Engineer: A phenylalanine sits between two prolines in a loop of our target, a bacterial phosphotyrosine protein phosphatase I domain-containing protein. We start with an 83-residue minibinder that lies against this loop.

The target sequence is: MNKIKILFACAENSFRSQIAEGVAKTFFSDYIDAYSAGSKPSGKIHPNAVKVLKEIGYDASKSNSKGFLDLDVQEFDYLITMGCGDVCPFYPAKEDVNWELPDIKNEPIEEIRELREDIKKRMCELLKKHFKEIIC

The starting binder is: NKLAMKVLKKLLKADEDANELFLNDVEKKDEALDKLDAKFRELMKEIKDDPEARKIIKKFYAKMMLKLLKKMKRVIKRRKANQ

Predicted starting complex, target first:
Amino acid sequence: MNKIKILFACAENSFRSQIAEGVAKTFFSDYIDAYSAGSKPSGKIHPNAVKVLKEIGYDASKSNSKGFLDLDVQEFDYLITMGCGDVCPFYPAKEDVNWELPDIKNEPIEEIRELREDIKKRMCELLKKHFKEIIC
Amino acid sequence: NKLAMKVLKKLLKADEDANELFLNDVEKKDEALDKLDAKFRELMKEIKDDPEARKIIKKFYAKMMLKLLKKMKRVIKRRKANQ
């Protein structure tokens, strides 16, 4: 079974794309070979991203914000952007999708938990297109 | 596709400019990538109503970006090895 290679991208790779990578590695590691990066990486993962990922058993405390040059150069199956207005980053991929996720890193933690669950649902729906056994 | 070729020439110039910016100053790697990306997005807007041209330009840009990223990683690695 070939995993789907997905790059989750936002500008800083500090919040939304980090949550997406962590969710993919936690719940969908049999189906997704997950990566994340930013077009303008900050170098740091946001504490609230670390917190909501820890709640699902994923330790992102030592993770760093990454740029495109920190990745192994490849063409991904999917580039998934987190919502970027006019400036969505581009990286070579067979298909690109923009999820239009809110940038709520400083909002109440309950809203960030809802975002994490929305990301998980979106991932599951994407995987259903490729794997018939997937139930969301 | 005549429109795709016209846009491709502009994109190739932007790639050359990004390469020159990076090779003149490795610390400008992110700026070089940002400038190339901005030009690509500008050109894609110019061909928003031509799906064939958009497909052609996206395909060429993906190859161009892979080549540039590989080059940047090689140059940066080589500079670190010489320190």

How do they meet?

Analyst: The binder presents its second and third helices. Its Phe40 and Tyr61 rest on that phenylalanine, target Phe90, while other side chains cover target Leu69, Val73 and Pro92. Both chains have a Leu69, so the owner matters. Every structure here, and every gain, loss or tie, is a computational estimate rather than a measurement.

Engineer: Each round builds on the working design, the best so far. What does D37F+K70R do to the starting binder?

Analyst: The predicted effect is neutral, so neither edit is kept. On helix 2, Asp37 only grazes target Phe90, whereas Phe37 lies against both Cys88 and Phe90. On helix 3, Arg70 meets target Val73 just as lysine does. Binder Arg41 loses its hydrogen bond to the target Cys88 backbone, which may offset the added packing.

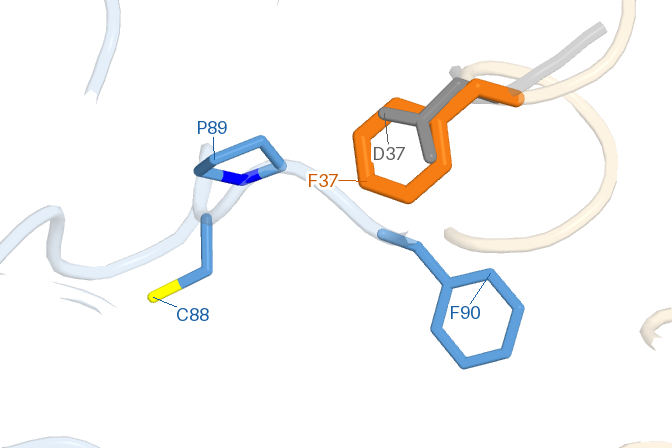
D37F is shown near target Cys88, Pro89 and Phe90, with the old side chain gray, the new one orange and target residues blue. The close-ups each come from a single predicted structure, whose polar contacts are dashed; the text counts only contacts that most of the models share.

Engineer: What about L66V, on helix 3?

Analyst: It is predicted to bind worse. Leu66 reaches target Gln74 and Pro92, and with valine the binder has no reliable placement. Valine is also hydrophobic but a carbon shorter, so reach may matter here.

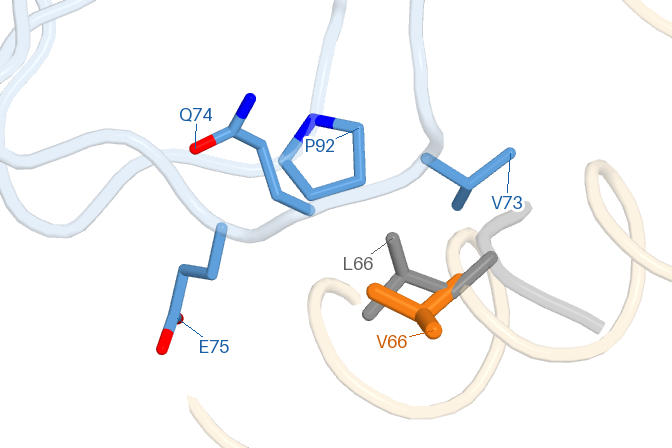
L66V is shown with target Val73, Gln74, Glu75 and Pro92.

Engineer: And K58N, on the same helix?

Analyst: The predicted effect is strongly negative. Lys58 forms a salt bridge with target Asp96. Asparagine is shorter and uncharged, so losing that pairing is a likely cause, though the variant's position is too uncertain to inspect.

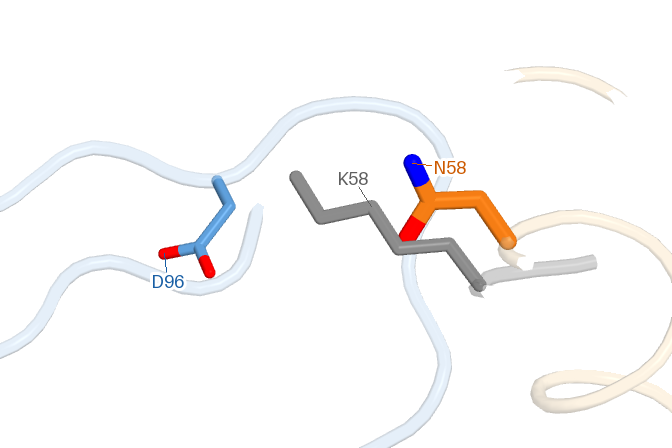
K58N appears beside target Asp96.

Engineer: How does D37W+R41W fare on helix 2?

Analyst: That pair is predicted to bind worse. It replaces Asp37, at the edge of target Phe90, and Arg41, which leans on target Cys88 and hydrogen-bonds to its backbone. No dependable arrangement emerges. Two tryptophans a turn apart may crowd the loop, but neither can be blamed alone.

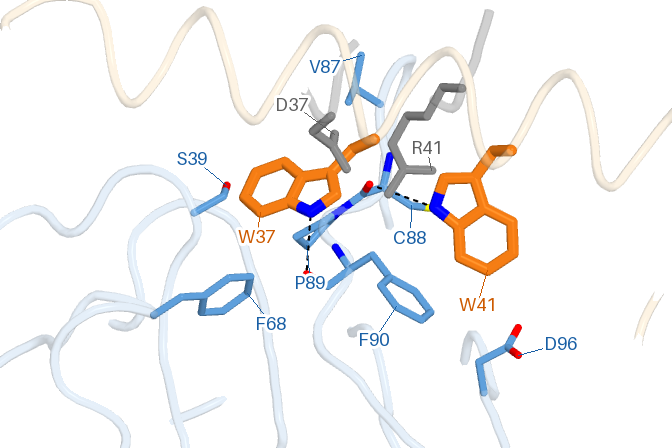
D37W+R41W is shown with target residues including Phe68, Val87, Cys88 and Phe90.

Engineer: What happens with K70Y?

Analyst: The predicted effect is negative. Lys70 lies along target Val73, and the tyrosine variant cannot be placed with confidence. Since arginine preserves that contact, a flexible, positively charged chain may suit this spot better than a rigid ring.

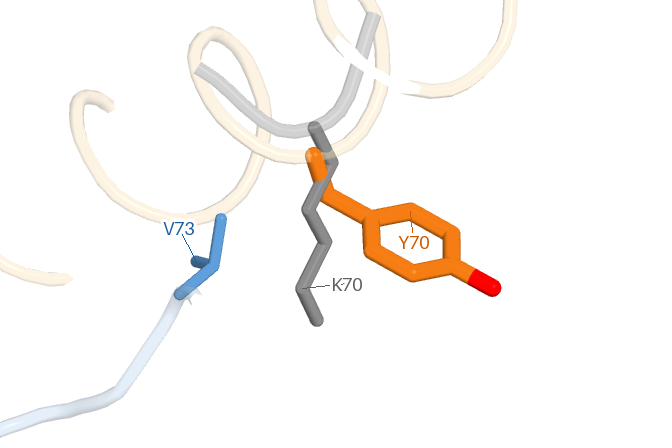
K70Y is drawn next to target Val73.

Engineer: Suppose helix 3 takes A62R+K70Y+M72A.

Analyst: Then it is predicted to bind worse, and the binder shifts on the target. Ala62 sits on target Pro92, while Arg62 instead meets Phe90 and forms a salt bridge with Asp96. Tyr70 finds no lasting partner, and Ala72 still touches target Leu69, as methionine does.

In the shifted complex, binder Phe40 and Arg41 reach target Val87, and binder Arg54 pairs with target Asp86. However, binder Lys58 loses its salt bridge, Tyr61 leaves target Phe90, and Arg41 gives up its bond to target Cys88. Arg62 may compete with Lys58 for the same acid, but K70Y is already unfavorable by itself.

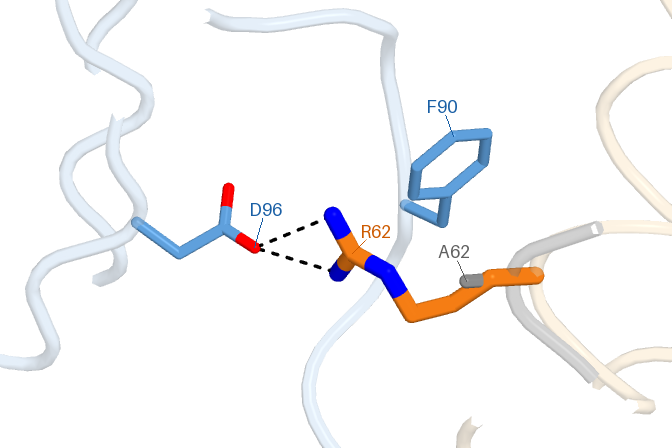
A62R is shown with target Phe90 and Asp96, with the old binder superimposed on the new pose.

Engineer: What comes of D34L+R41M+I76W?

Analyst: This round's predicted effect is negative. Asp34 on helix 2 brushes target Lys40, and Ile76 on helix 3 brushes target Leu69. Methionine at 41 lacks arginine's hydrogen-bonding tip for the target Cys88 backbone. With no trustworthy structure of the variant, the cause stays unresolved.

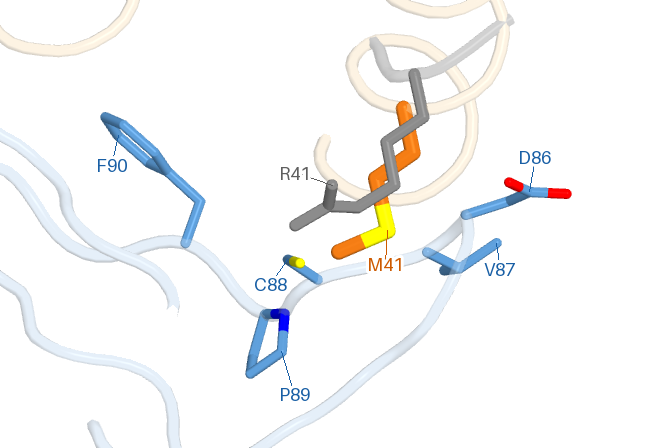
R41M is shown along the target stretch from Asp86 to Phe90.

Engineer: How about L69F+I76V, both on the binder's third helix?

Analyst: The variant is predicted to bind worse. Binder Leu69 nestles among target Leu69, Val73 and Tyr91. Phenylalanine keeps those neighbors and adds Pro92, and binder Lys73 gains packing on target Leu69. The shorter Val76 loses isoleucine's faint contact. These contacts do not readily explain the decline: touching more of the target need not mean fitting it better.

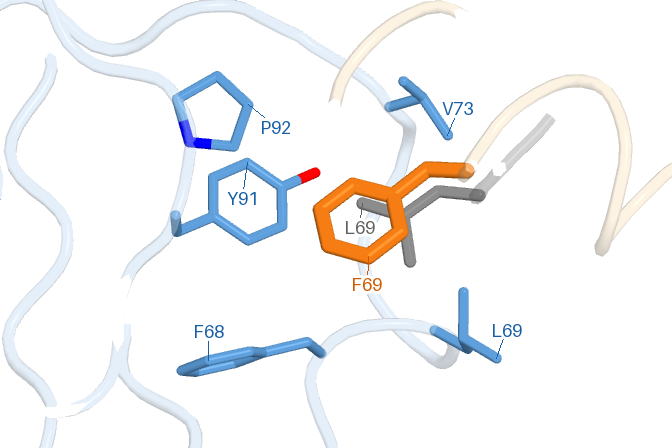
Binder edit L69F appears among target Phe68, Leu69, Val73, Tyr91 and Pro92.

Engineer: What does K29S do on helix 2?

Analyst: Its predicted effect is negative. Lys29 rests against target Leu69, which serine hardly reaches. Lysine's long hydrocarbon stem probably provides useful cover, and a new salt bridge from binder Lys45 to target Asp86 apparently does not compensate.

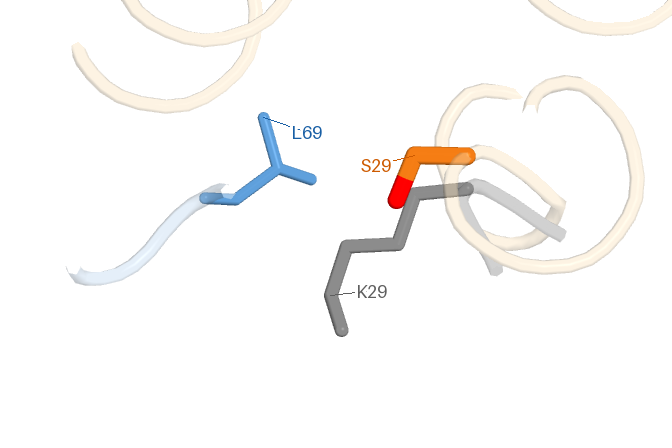
K29S is shown beside target Leu69.

Engineer: And L66I?

Analyst: It is predicted to bind about as well, so the starting sequence remains the working design. Ile66 keeps target Pro92 and trades Gln74 for Val73, while binder Asp34 gains a salt bridge with target Lys40. Isoleucine branches like valine but is as large as leucine, which suggests that size matters more than branching here.

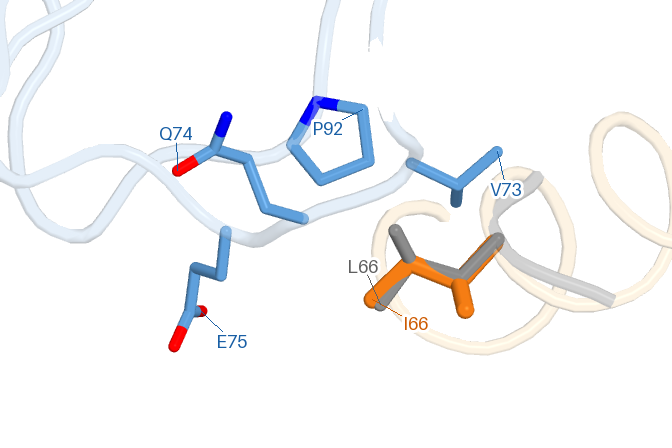
L66I is drawn with target Val73, Gln74, Glu75 and Pro92.

Engineer: What about D30Y, on helix 2?

Analyst: It is predicted to bind better and becomes the working design. Asp30 has no consistent contact with the target. Tyr30 spreads over target Pro41, Gly67 and Leu69 and hydrogen-bonds to the backbone of that leucine. Tyrosine plausibly suits this patch because it combines a broad ring for packing with a polar group for exposed backbone. Binder Lys73 also settles against target Leu69.

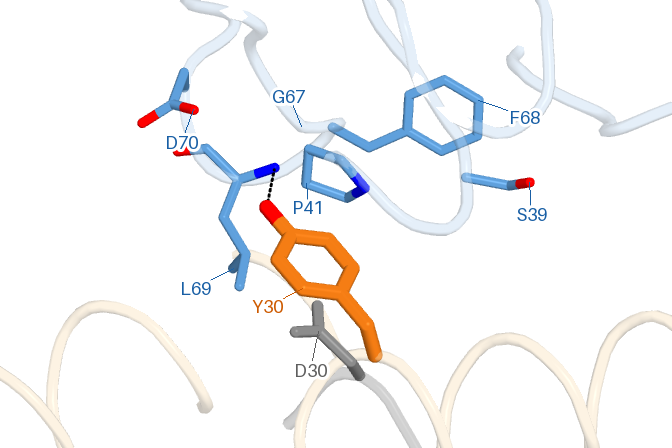
D30Y is shown with target residues including Pro41, Gly67, Phe68 and Leu69.

Engineer: With Tyr30 in place, how does K29L do?

Analyst: The predicted effect is negative, and Lys29 stays. Leucine touches target Leu69 just as lysine does. Elsewhere, binder Lys73 gains contact with target Val73, while the binder's own Leu69 parts from target Leu69. The local contact does not explain the result, but hydrophobicity alone seems insufficient at 29.

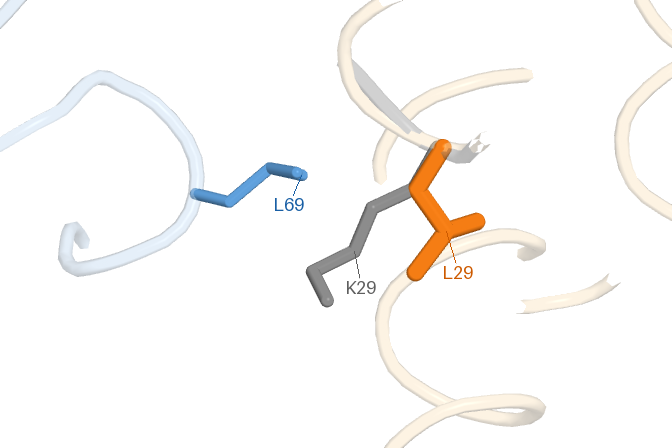
K29L appears beside target Leu69, with the old binder overlaid on the new pose.

Engineer: What is the result of Y30L+F40Y?

Analyst: It is predicted to bind far worse, and no credible placement remains. Leucine lacks the ring and hydroxyl that Tyr30 brings to the patch around target Gly67, while Tyr40 adds a hydroxyl to a helix 2 ring that meets target Phe90. Losing Tyr30 is a plausible cause, though this round does not separate the edits.

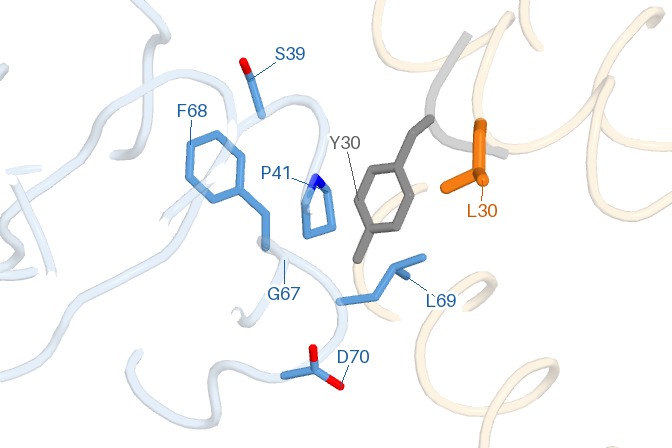
Y30L is shown near target Pro41, Gly67 and Leu69, with the variant superimposed on the earlier design's pose.

Engineer: And K29N+D34Y+F40Y?

Analyst: Together their predicted effect is negative. Asn29 retains contact with target Leu69. Asp34, which in the working design forms a salt bridge with target Lys40, gives way to a tyrosine lying on target Val87. Tyr40 no longer holds steadily to target Phe90. Either loss could contribute, as could replacing Lys29.

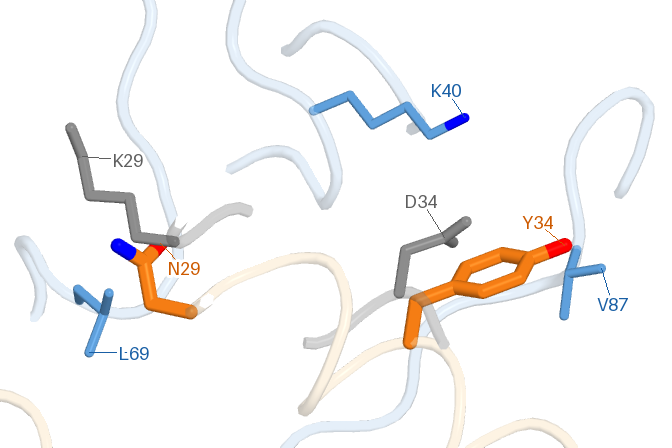
D34Y and K29N are drawn with target Lys40, Leu69 and Val87.

Engineer: R41D reverses a charge on helix 2. What follows?

Analyst: The binder is predicted to bind better, and Asp41 joins Tyr30 in the working design. By this stage Arg41 only leans on target Val87, without its original hydrogen bond. Aspartate keeps the Val87 contact and bonds to the target Cys88 backbone. A short carboxylate can accept a hydrogen bond from a backbone amide, which may be why it fits beside this loop.

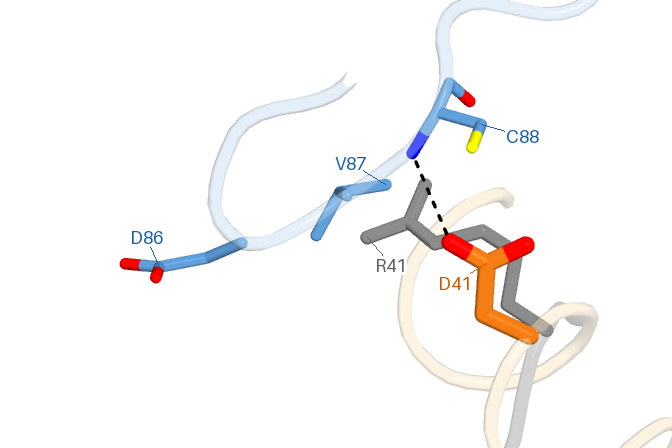
R41D is shown with target Asp86, Val87 and Cys88.

Engineer: How does E27D+F40Y+A62N turn out?

Analyst: The predicted effect is positive, and all three edits carry forward. Position 27, in a binder loop, makes no regular target contact before or after. Tyr40 stays on target Phe90 this time. Asn62 preserves alanine's contact with target Pro92 and adds hydrogen bonds to Glu75 and the Ala93 backbone. Binder Lys58 also bonds to that backbone, and binder Asp37 and Asp41 close against target Phe90.

Asparagine's compact amide, able to donate and accept hydrogen bonds, offers an explanation, but no variant isolates it. F40Y appears in both better and worse combinations, so its own contribution is unclear.

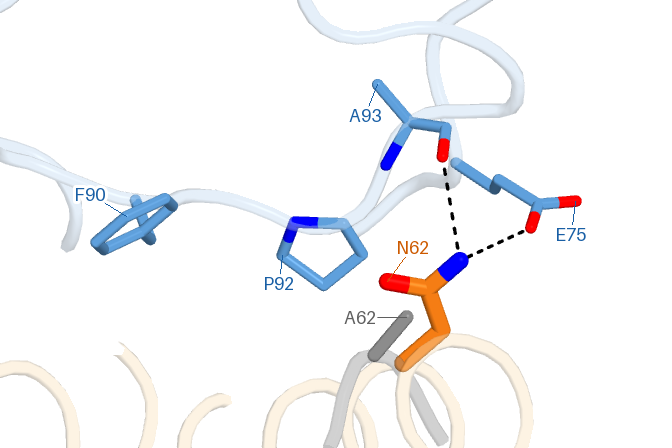
A62N appears with target Glu75, Phe90, Pro92 and Ala93.

Engineer: What does D37F+M44R do on helix 2?

Analyst: This pair is predicted to bind better, and both edits are kept. Asp37 now touches target Phe90 and bonds to its backbone. Phe37 gives up that bond but fits against target Phe68, Val87, Pro89 and Phe90. Arg44 also reaches Phe90, whereas Met44 has no stable target contact. Binder Leu66 adds target Glu75, binder Leu69 trades target Leu69 for Pro92, and binder Lys73 gains packing on target Leu69.

D37F is also part of the neutral first round. Its wider hydrophobic contact here may depend on the intervening edits, but its partner edit differs too, so the credit belongs to the pair.

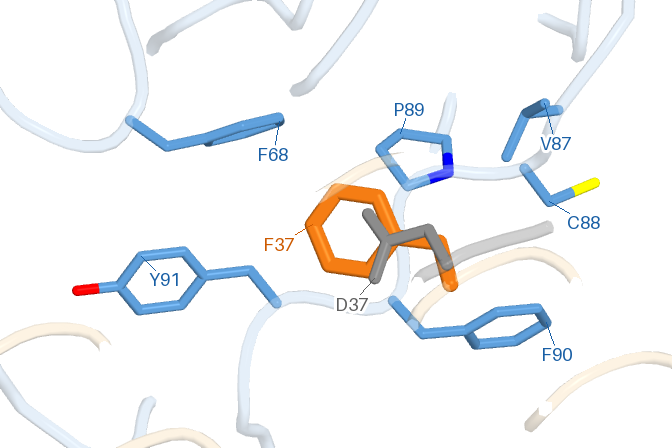
D37F is shown among target Phe68, Val87, Cys88, Pro89, Phe90 and Tyr91.

Engineer: Which design is best overall?

Analyst: The one carrying E27D+D30Y+D37F+F40Y+R41D+M44R+A62N. It is predicted to bind far better than the start, and its interface is modelled with confidence.

Its sequence is: NKLAMKVLKKLLKADEDANELFLNDVDKKYEALDKLFAKYDELRKEIKDDPEARKIIKKFYNKMMLKLLKKMKRVIKRRKANQ

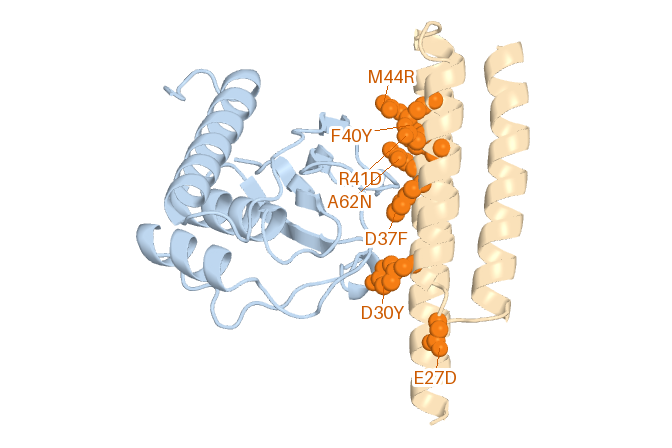
The whole final complex shows the target in pale blue and the binder in pale orange, with side chains that differ from the start as orange spheres.

Engineer: So what does this target want from a binder?

Analyst: The predictions favor covering its hydrophobic loop residues while hydrogen-bonding to the backbone beside them. Binder Phe37, Tyr40, Asp41, Arg44 and Tyr61 surround target Phe90. Binder Lys29, Tyr30, Leu33, Met72 and Lys73 cover target Leu69, with Tyr30 and Lys73 also bonding to backbone. Tyrosine at 30 and aspartate at 41 have the clearest support, since each is favorable as a single edit.

Along helix 3, the predictions favor a long, positive side chain at 58 for target Asp96, a leucine-sized one at 66 for target Pro92, and lysine or possibly arginine at 70 for target Val73. A compact amide at 62 and leucine at binder position 69 also fit, though that evidence comes from combined edits.

They argue against asparagine at 58, valine at 66, tyrosine at 70, and serine or leucine in place of Lys29. Paired tryptophans at 37 and 41 also fare poorly, so added bulk seems useful only where the target offers a surface that matches it.